The starting design is an antibody Fv, made of a VH and a VL chain, set against the bacterial hydrogenase maturation factor HypC. All structures and outcomes described here are computed predictions, and none has been tested by experiment.

Target sequence: MCLAIPGRVLSTVGDDPLTRVARVDFGGIVKEINLAFTPEAEIGDYVLVHVGFAITVIDEAEAARVFEHLERIGEIEAELESGPAS

Starting design: VH: EVQLVQSGAEVKKPGASVKVSCKASGYTFTYYIIHWVRQAPGQGLEWIGGILFNGSFIIYRRKFQGRVTMTADTSTSTVYMELSSLRSEDTAVYYCARDDIYPFEYWGQGTLVTVSS VL: DVQVTQSPSSLSASVGDRVTITCRSSQSAEDSFGDNYLSWYLHKPGKAPQLLIYEASNRASGVPDRFSGSGSGTDFTLTISSLQPEDFATYYCMQHLIEETTFGQGTKVEIK

Predicted structure:
């Protein structure tokens, strides 16, 4: 999981903000994400993830815009690569 | 199409500072990381640091901590890297690169910074 | 600090040769979910680097099938199955960690 993909915080584990991790949902795929850079992150928040760390908390409207944009990029790539046997 | 366009070449004296800009076009939404990488003559690629385009996350390589400052201006879609206390060893081509879905997929054209007395 | 070492530092090869480049890191590139944050780049003088392989083994869009990557943890390999004239360049691996991103020293592939 490299970059700038928003995910929703489902749960957190740990009491210490410096070692706390989150279970984060990326459209049905759940991964453990380190919260060391975003100690303010709470259940239900959206976070941007970079190399296994949440790097910022974003609101739902911002997350929706990012998802919409990523889908548009994916659709464009699919059209350019189009082939019946994909 | 994503393009990263950097400011022009610079000639500086030792002890001065340089500020290089990197303007993004073709994709203006601000949730991607811009990294700075340099290559000195006859040397390999060296990572300097990175900044989330909205400025809320910044990381510097330890070697450059204290000499480098990265800033972002989302209204102009531009990131800046300033390197201070220049030495001759800082002579290099400086690249910005975009860290998005794929790591360092898009690169600027490079900016030559020459430090000479 | 993370150290990333490529081998060989340079090699001479002919068109059609199979070329193998290795990358070794002092720190694992693998996260707790098994994802390896290691990439390979091609770099020619006067041009920006070009992404070839991400997450150890995935070809970037538009990269020819002759390029492949393998490995995990601390040891990774880039293979060019049949070298083409446009493949004479310097190749870098890069380990991408949150605290530090580190390039290998590069492997120069020269025409024999």
């Amino acid at each position: 999981m490299c970059l700038a993909i928003p995910g929703r915080v489902l749960s957190t584990v740990g009491d210490d903000p410096l070692t706390r991790v989150a279970r984060v949902d990326f459209g049905g795929i759940v991964k453990e994400i380190n919260l060391a850079f975003t100690p303010e992150a709470e259940i239900g928040d959206y976070v941007l993830v970079h190399v296994g760390f949440a790097i910022t908390v974003i609101d739902e409207a911002e997350a929706a815009r990012v998802f919409e944009h990523l889908e548009r990029i994916g659709e464009i790539e699919a059209e350019l690569e189009s082939g019946p046997a994909s | 199409e994503v393009q990263l366009v950097q400011s022009g070449a610079e000639v500086k004296k030792p002890g001065a500072s340089v500020k290089v800009s990197c303007k993004a076009s073709g994709y203006t939404f601000t949730y991607y990381i811009i990294h700075w990488v340099r290559q000195a003559p006859g040397q390999g690629l060296e990572w300097i640091g990175g900044i989330l385009f909205n400025g809320s996350f910044i990381i510097y390589r330890r070697k450059f901590q204290g000499r480098v400052t990265m800033t972002a201006d989302t209204s102009t879609s531009t990131v800046y890297m300033e390197l201070s206390s220049l030495r001759s060893e800082d002579t290099a081509v400086y690249y910005c690169a975009r860290d998005d879905i794929y790591p360092f997929e898009y690169w600027g054209q490079g900016t030559l910074v020459t430090v000479s007395s | 600090d993370v150290q990333v070492t490529q081998s060989p530092s340079s090699l001479s090869a002919s068109v059609g040769d199979r070329v193998t480049i290795t990358c070794r890191s002092s720190q694992s590139a693998e996260d707790s979910f098994g994802d390896n944050y290691l990439s390979w780049y091609l770099h020619k003088p006067g041009k920006a680097p070009q992404l070839l392989i991400y997450e150890a083994s995935n070809r970037a869009s538009g990269v020819p099938d002759r390029f492949s990557g393998s490995g995990s943890g601390t040891d990774f390999t880039l293979t060019i199955s049949s070298l083409q004239p446009e493949d004479f360049a310097t190749y870098y691996c890069m380990q991408h960690l949150i605290e530090e991103t580190t390039f290998g020293q590069g492997t120069k592939v020269e025409i024999k």

Residues are numbered sequentially along each chain, rather than by an antibody numbering scheme. Binder residues carry the label VH or VL, and unlabelled residues belong to HypC.

VH rests on a largely hydrophobic surface of strand and helix. In CDR-H1, VH Tyr31 lies against Leu48, Ile58 and Val66 and hydrogen-bonds to Glu62, while VH Phe29 meets Val66 and VH Ile33 meets His50. In CDR-H2, VH Leu52 covers Ile55 and Thr56, and VH Phe57 covers Phe37 and Ile55. VH Pro103, in CDR-H3, touches Cys2.

On the other chain, VL Tyr37 and VL Glu55 hydrogen-bond to the backbone of Met1, and VL Phe33 leans on Lys31. VL Tyr37, VL His96 and VL Ile98 gather around Val51, with the isoleucine also reaching Phe37, His50 and Phe53. Each variant is built on the current lead, the best design so far, and compared with it.

## Variant 1: VH Tyr31Asn and VH Phe57Tyr

Combining VH Tyr31Asn in CDR-H1 with VH Phe57Tyr in CDR-H2 gives a variant that scores below the starting design. It cannot be placed reliably on HypC, so its contacts are unknown.

Asparagine is probably too small to cover Leu48, Ile58 and Val66 and still reach Glu62, as the tyrosine does. The other replacement adds a hydroxyl to a ring that sits against nonpolar Phe37 and Ile55. Either could be costly, and neither is kept.

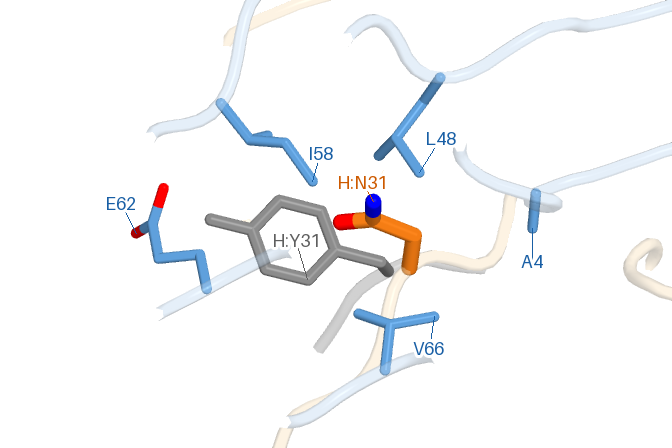
VH Tyr31Asn, overlaid on the earlier design's pose near Leu48, Ile58, Glu62 and Val66, with the old side chain gray, the new one orange and target residues blue. In every panel, a dashed line is a polar contact in that particular model; the text goes by what most predictions agree on, which may be fewer bonds.

## Variant 2: VH Phe29Tyr

VH Phe29Tyr, in CDR-H1, leaves the modelled interaction about as strong as before. The ring still rests on Val66 and now also meets His69 on the target helix. Nearby, VH Tyr32 gains contact with Leu3 and His69, including a hydrogen bond to the histidine. Extra contacts do not always make a better design, and the starting design remains the current lead.

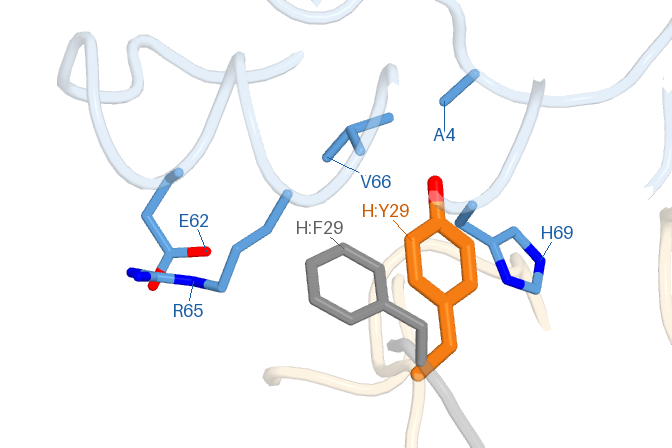
VH Phe29Tyr beside target residues Arg65, Val66 and His69.

## Variant 3: VH Ile101Phe

With VH Ile101Phe in CDR-H3, the modelled interaction gets stronger. The isoleucine only grazes Cys2, Leu3 and Leu70. Phenylalanine settles against Ala4 in the N-terminal loop and the helical residues Leu70 and Glu75, and VH Tyr31 adds packing against Glu62.

The likely explanation is reach: a broad aromatic ring can fill space that the shorter, branched side chain leaves open. This variant becomes the current lead.

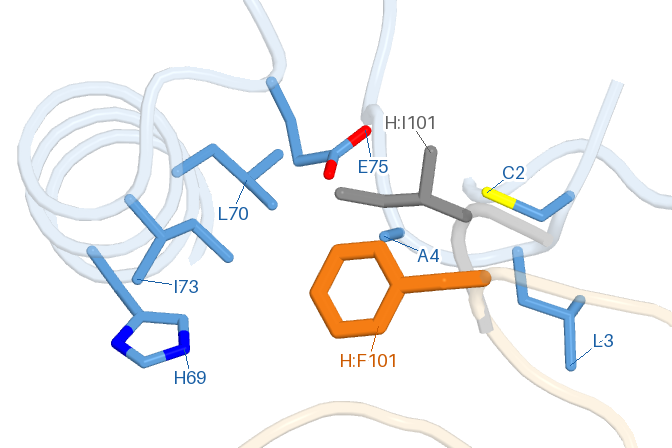
VH Ile101Phe among target residues Leu3, Ala4, Leu70 and Glu75.

## Variant 4: VH Asp99Glu and VL His96Glu

This variant pairs VH Asp99Glu in CDR-H3 with VL His96Glu in CDR-L3, and it scores above the current lead. At VH position 99, either acid merely brushes Leu3 and His50. VL His96, which in the current lead hydrogen-bonds to His50 and touches Val51, gives way to a glutamate that keeps only the Val51 contact.

These contacts do not explain the gain. Acidic groups may suit the surroundings of His50, but neither replacement can be credited alone. Both are carried forward.

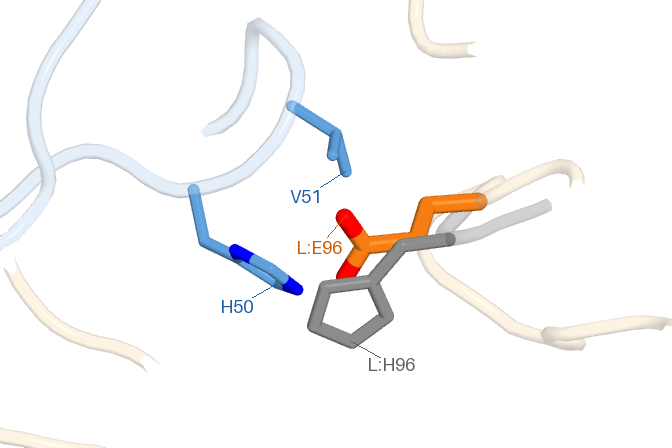
VL His96Glu next to target residues His50 and Val51.

## Variant 5: VL Phe33Asn

The CDR-L1 replacement VL Phe33Asn strengthens the modelled interaction. Phenylalanine lies against Lys31 alone, whereas asparagine contacts both Lys31 and Glu32 and hydrogen-bonds to the Glu32 backbone.

This stretch of target strand carries charged side chains and an accessible backbone, so a small amide plausibly suits it better than a hydrophobic ring. VL Asn33 joins the current lead.

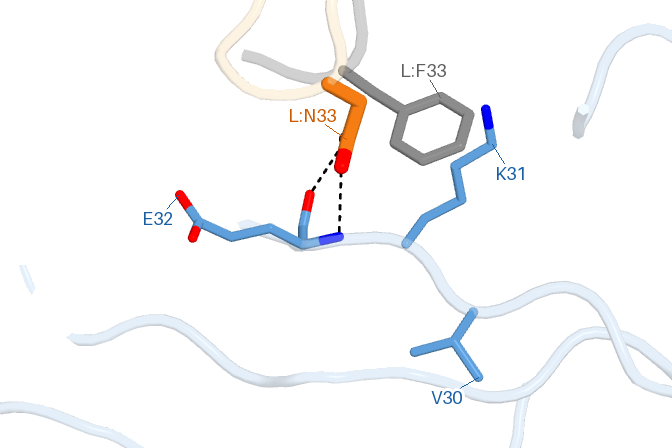
VL Phe33Asn alongside target residues Val30, Lys31 and Glu32.

## Variant 6: VL Glu55Asp

VL Glu55Asp, in CDR-L2, scores about level with the current lead. Although the glutamate hydrogen-bonds to Met1 in the starting design, it only skims that residue in the current lead. The shorter aspartate has no lasting contact with HypC. There appears to be little to lose here, and the glutamate stays.

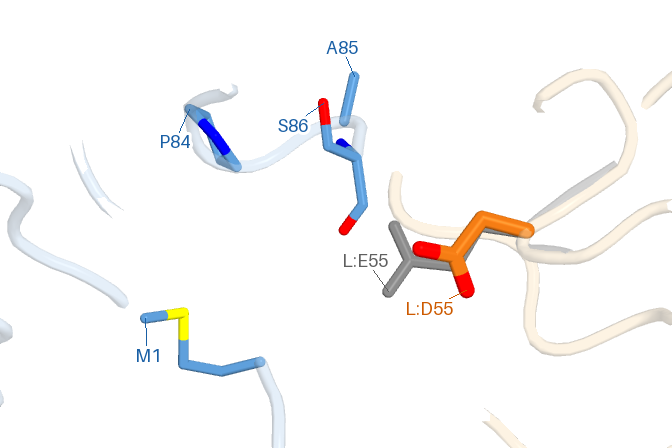
VL Glu55Asp with target residues Met1, Pro84, Ala85 and Ser86.

## Variant 7: VL Glu96Val

The modelled interaction gets weaker with VL Glu96Val in CDR-L3. Valine keeps the contact with Val51 and adds Met1. Around it, VH Glu99 gains packing against Leu3 and a hydrogen bond to His50, and VL Ile98 also meets His50, but VL Glu99 loses Phe37.

With so much gained, the contacts give no clear account of the decline. One reading is that this position prefers a polar, perhaps acidic, side chain even though it touches hydrophobic Val51. The current lead keeps VL Glu96.

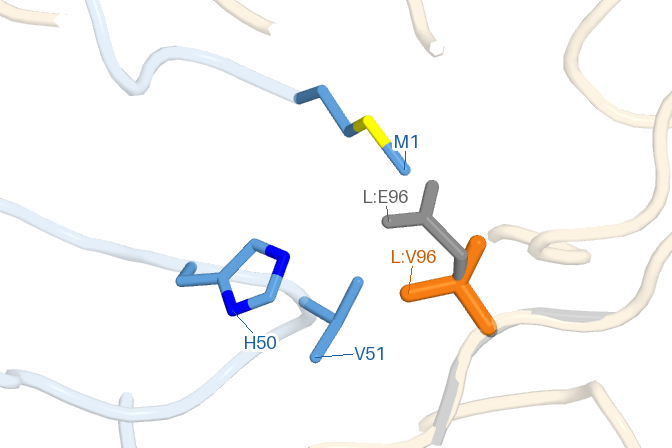
VL Glu96Val near target residues Met1, His50 and Val51.

## Variant 8: VH Ile33Leu and VL Ser32Lys

Together, VH Ile33Leu in CDR-H1 and VL Ser32Lys in CDR-L1 make little difference to the modelled interaction. Leucine covers Leu3 and His50 just as isoleucine does, and lysine trades the serine's hydrogen bond to Glu32 for a salt bridge. Elsewhere, the backbones of VH Asp100 and target Ala4 form a hydrogen bond, while VL Glu99 leaves Phe37.

The replacements may each be neutral, or they may offset one another. Neither is adopted.

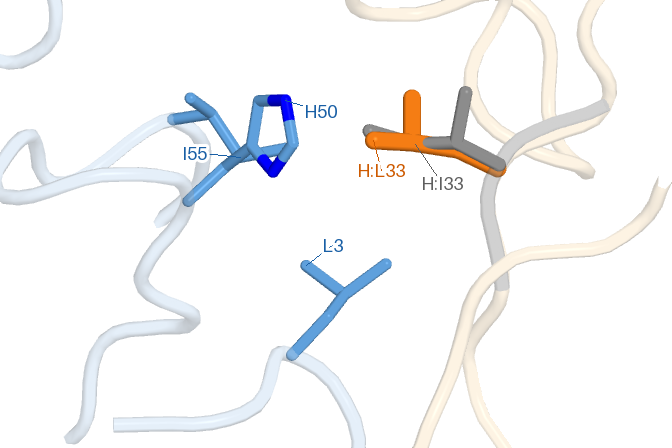
VH Ile33Leu with target residues Leu3, His50 and Ile55.

## Variant 9: VL Asn33Lys and VL Asp35Thr

With VL Asn33Lys and VL Asp35Thr, both in CDR-L1, the variant scores far below the current lead. The asparagine's packing and backbone hydrogen bond disappear, leaving a lysine that hardly reaches Glu32. VL Asp35 forms a salt bridge with Lys31, but threonine finds no stable partner. VL Ser32 also loses its hydrogen bond to Glu32, and a new one between VL Glu96 and His50 does not compensate.

Adding a positive charge and removing a negative one beside Lys31 probably disengages the loop from the strand. The share of each replacement is unknown, and both are dropped.

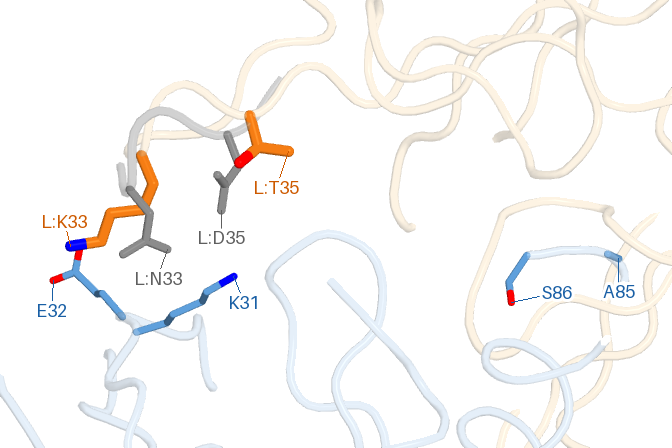
VL Asn33Lys and VL Asp35Thr near target residues Lys31 and Glu32.

## Variant 10: VH Ser56Arg

VH Ser56Arg, in CDR-H2, scores much like the current lead. Serine makes only glancing contact with Thr56, while arginine hydrogen-bonds to it, and a backbone hydrogen bond appears between VH Asp100 and Ala4. The cost of fixing a long, flexible side chain in place may cancel the benefit. Serine is retained.

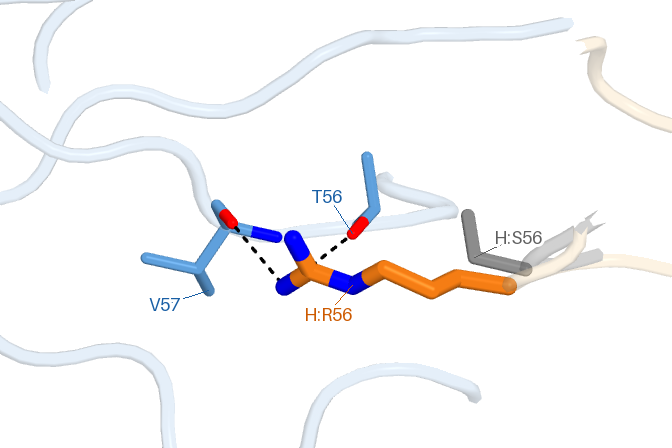
VH Ser56Arg beside target residues Thr56 and Val57.

## Variant 11: VL Glu99Asp

Shortening a CDR-L3 side chain through VL Glu99Asp leaves the modelled interaction essentially unchanged. Glutamate rests against Phe37, whereas aspartate makes no consistent contact, and neighbouring VL Ile98 picks up His50. The lost contact seems either minor or balanced by the new one, and the current lead stands.

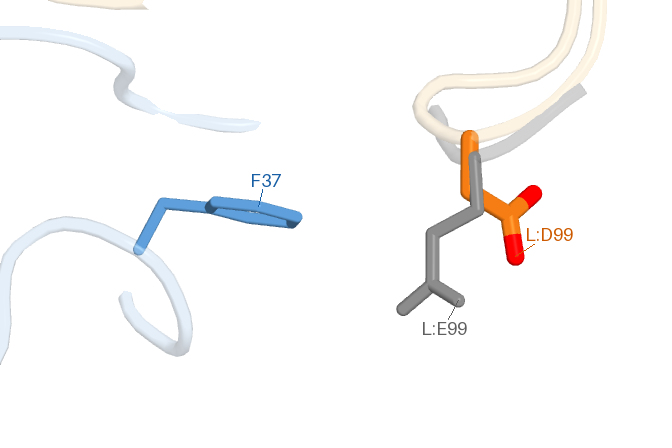
VL Glu99Asp next to target residue Phe37.

## Variant 12: VL Ser32Arg

VL Ser32Arg, in CDR-L1, scores on a par with the current lead. In place of the serine's hydrogen bond to Glu32, arginine forms a salt bridge and lies against both Glu32 and Val21.

As with lysine in variant 8, pairing charges here brings no clear advantage, perhaps because both groups must shed water to meet. The serine remains.

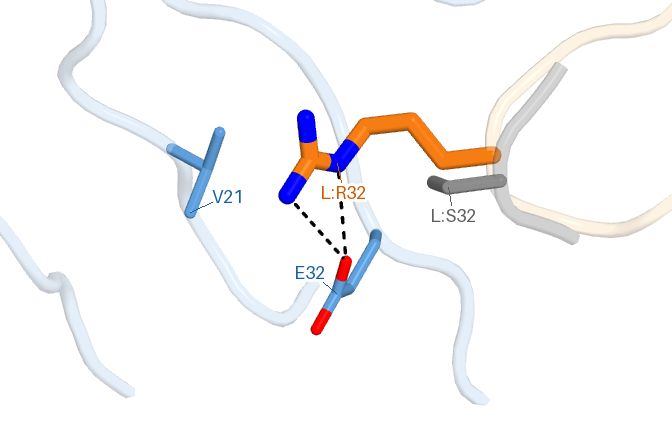
VL Ser32Arg with target residues Val21 and Glu32.

## Variant 13: VL Asn36Gln

The modelled interaction holds about steady with VL Asn36Gln in CDR-L1. Neither amide makes a persistent contact with HypC, so the added methylene presumably has nothing to act on. A residue can belong to a binding loop without being part of the interface. The replacement is not kept.

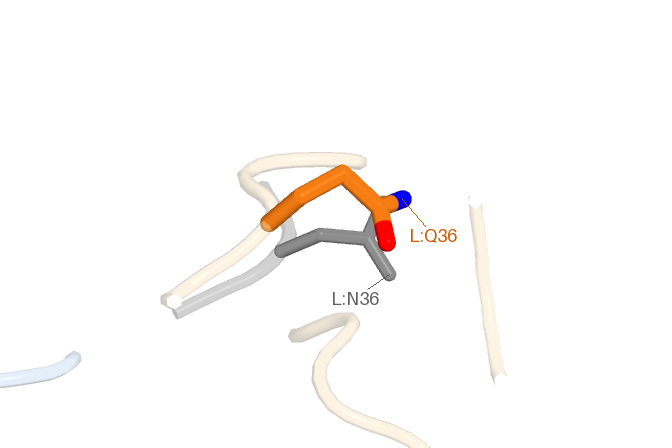
VL Asn36Gln, with no target residue near enough to be shown.

## Variant 14: VL Tyr37Arg

VL Tyr37Arg, also in CDR-L1, weakens the modelled interaction. Arginine still touches Val51, as tyrosine does, but VL Ile98 loses its own contact with Val51 and VL Ser32 loses its hydrogen bond to Glu32. VL Glu96 gains a hydrogen bond to His50.

The rigid ring may help hold its neighbours against the target in a way that a flexible, charged chain cannot. Tyrosine stays in the current lead.

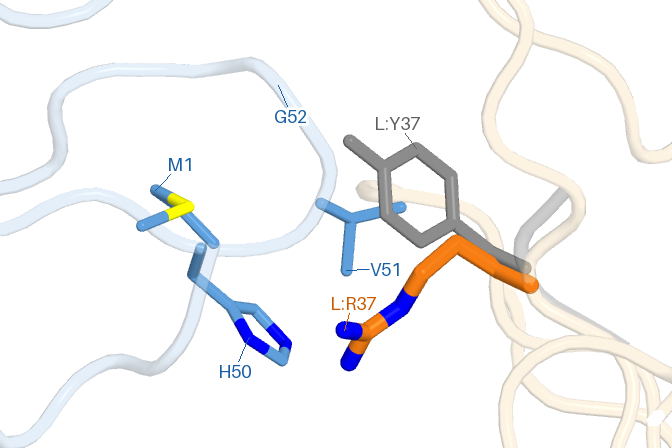
VL Tyr37Arg among target residues Met1, His50, Val51 and Gly52.

## Variant 15: VH Asp100Tyr

With VH Asp100Tyr in CDR-H3, the variant scores about the same as the current lead. Aspartate scarcely meets Leu3 and Ala4. Tyrosine lies against both, its backbone hydrogen-bonds to that of Leu3, and VH Phe29 gains contact with Val66. The contacts do not reveal why this closer fit brings no benefit, and the aspartate is retained.

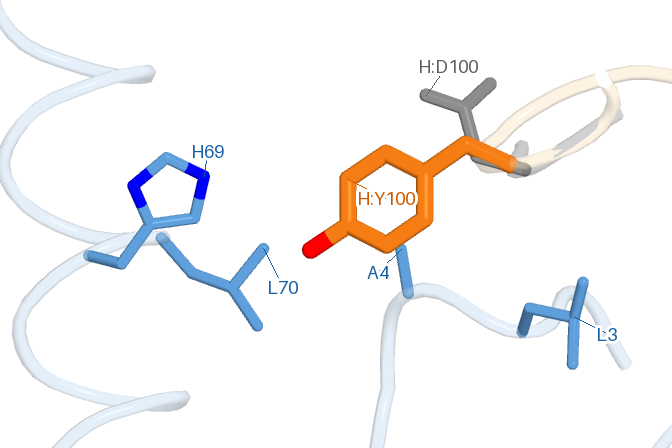
VH Asp100Tyr near target residues Leu3, Ala4, His69 and Leu70.

## The best design and what HypC favors

The best design is variant 5, which carries VH Asp99Glu, VH Ile101Phe, VL Phe33Asn and VL His96Glu. It scores far above the starting design, and its interface is predicted with confidence.

Final design: VH: EVQLVQSGAEVKKPGASVKVSCKASGYTFTYYIIHWVRQAPGQGLEWIGGILFNGSFIIYRRKFQGRVTMTADTSTSTVYMELSSLRSEDTAVYYCAREDFYPFEYWGQGTLVTVSS VL: DVQVTQSPSSLSASVGDRVTITCRSSQSAEDSNGDNYLSWYLHKPGKAPQLLIYEASNRASGVPDRFSGSGSGTDFTLTISSLQPEDFATYYCMQELIEETTFGQGTKVEIK

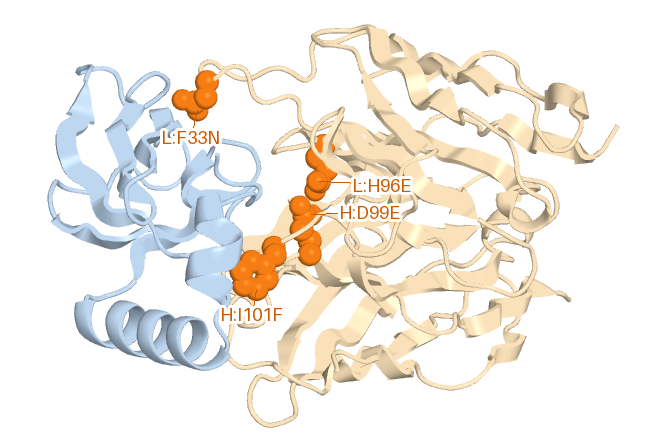
The whole final complex, with HypC pale blue, the binder pale orange and the side chains that differ from the start as orange spheres.

On the VH side, the predictions favor large, mostly hydrophobic side chains. VH Phe101 spans Ala4, Ile5, Leu70 and Glu75, and does better there than isoleucine. VH Tyr31 covers Leu48, Ile58 and Val66 while hydrogen-bonding to Glu62, and VH Phe57 covers Phe37 and Ile55. These two are best preserved, although they are tested only as a pair. VH Phe29, VH Ile33 and VH Leu52 complete this surface.

On the VL side, the predictions favor compact polar groups opposite Lys31 and Glu32: VL Asn33 for the target backbone, VL Asp35 for the lysine, and a hydrogen-bond donor at VL position 32, where serine is enough. Around Val51, the preferred arrangement has aromatic VL Tyr37 and acidic VL Glu96, with VL Ile98 extending the packing to Phe37 and Phe53.

The changes to avoid are those that weaken the modelled interaction: shrinking VH Tyr31 while adding a hydroxyl to VH Phe57, placing valine at VL position 96 or arginine at VL position 37, and above all putting lysine at VL position 33 while removing the acid at VL position 35. An extra hydrogen bond or salt bridge often changes little, so the predictions favor matching each side chain to the shape and polarity of its patch over simply adding contacts.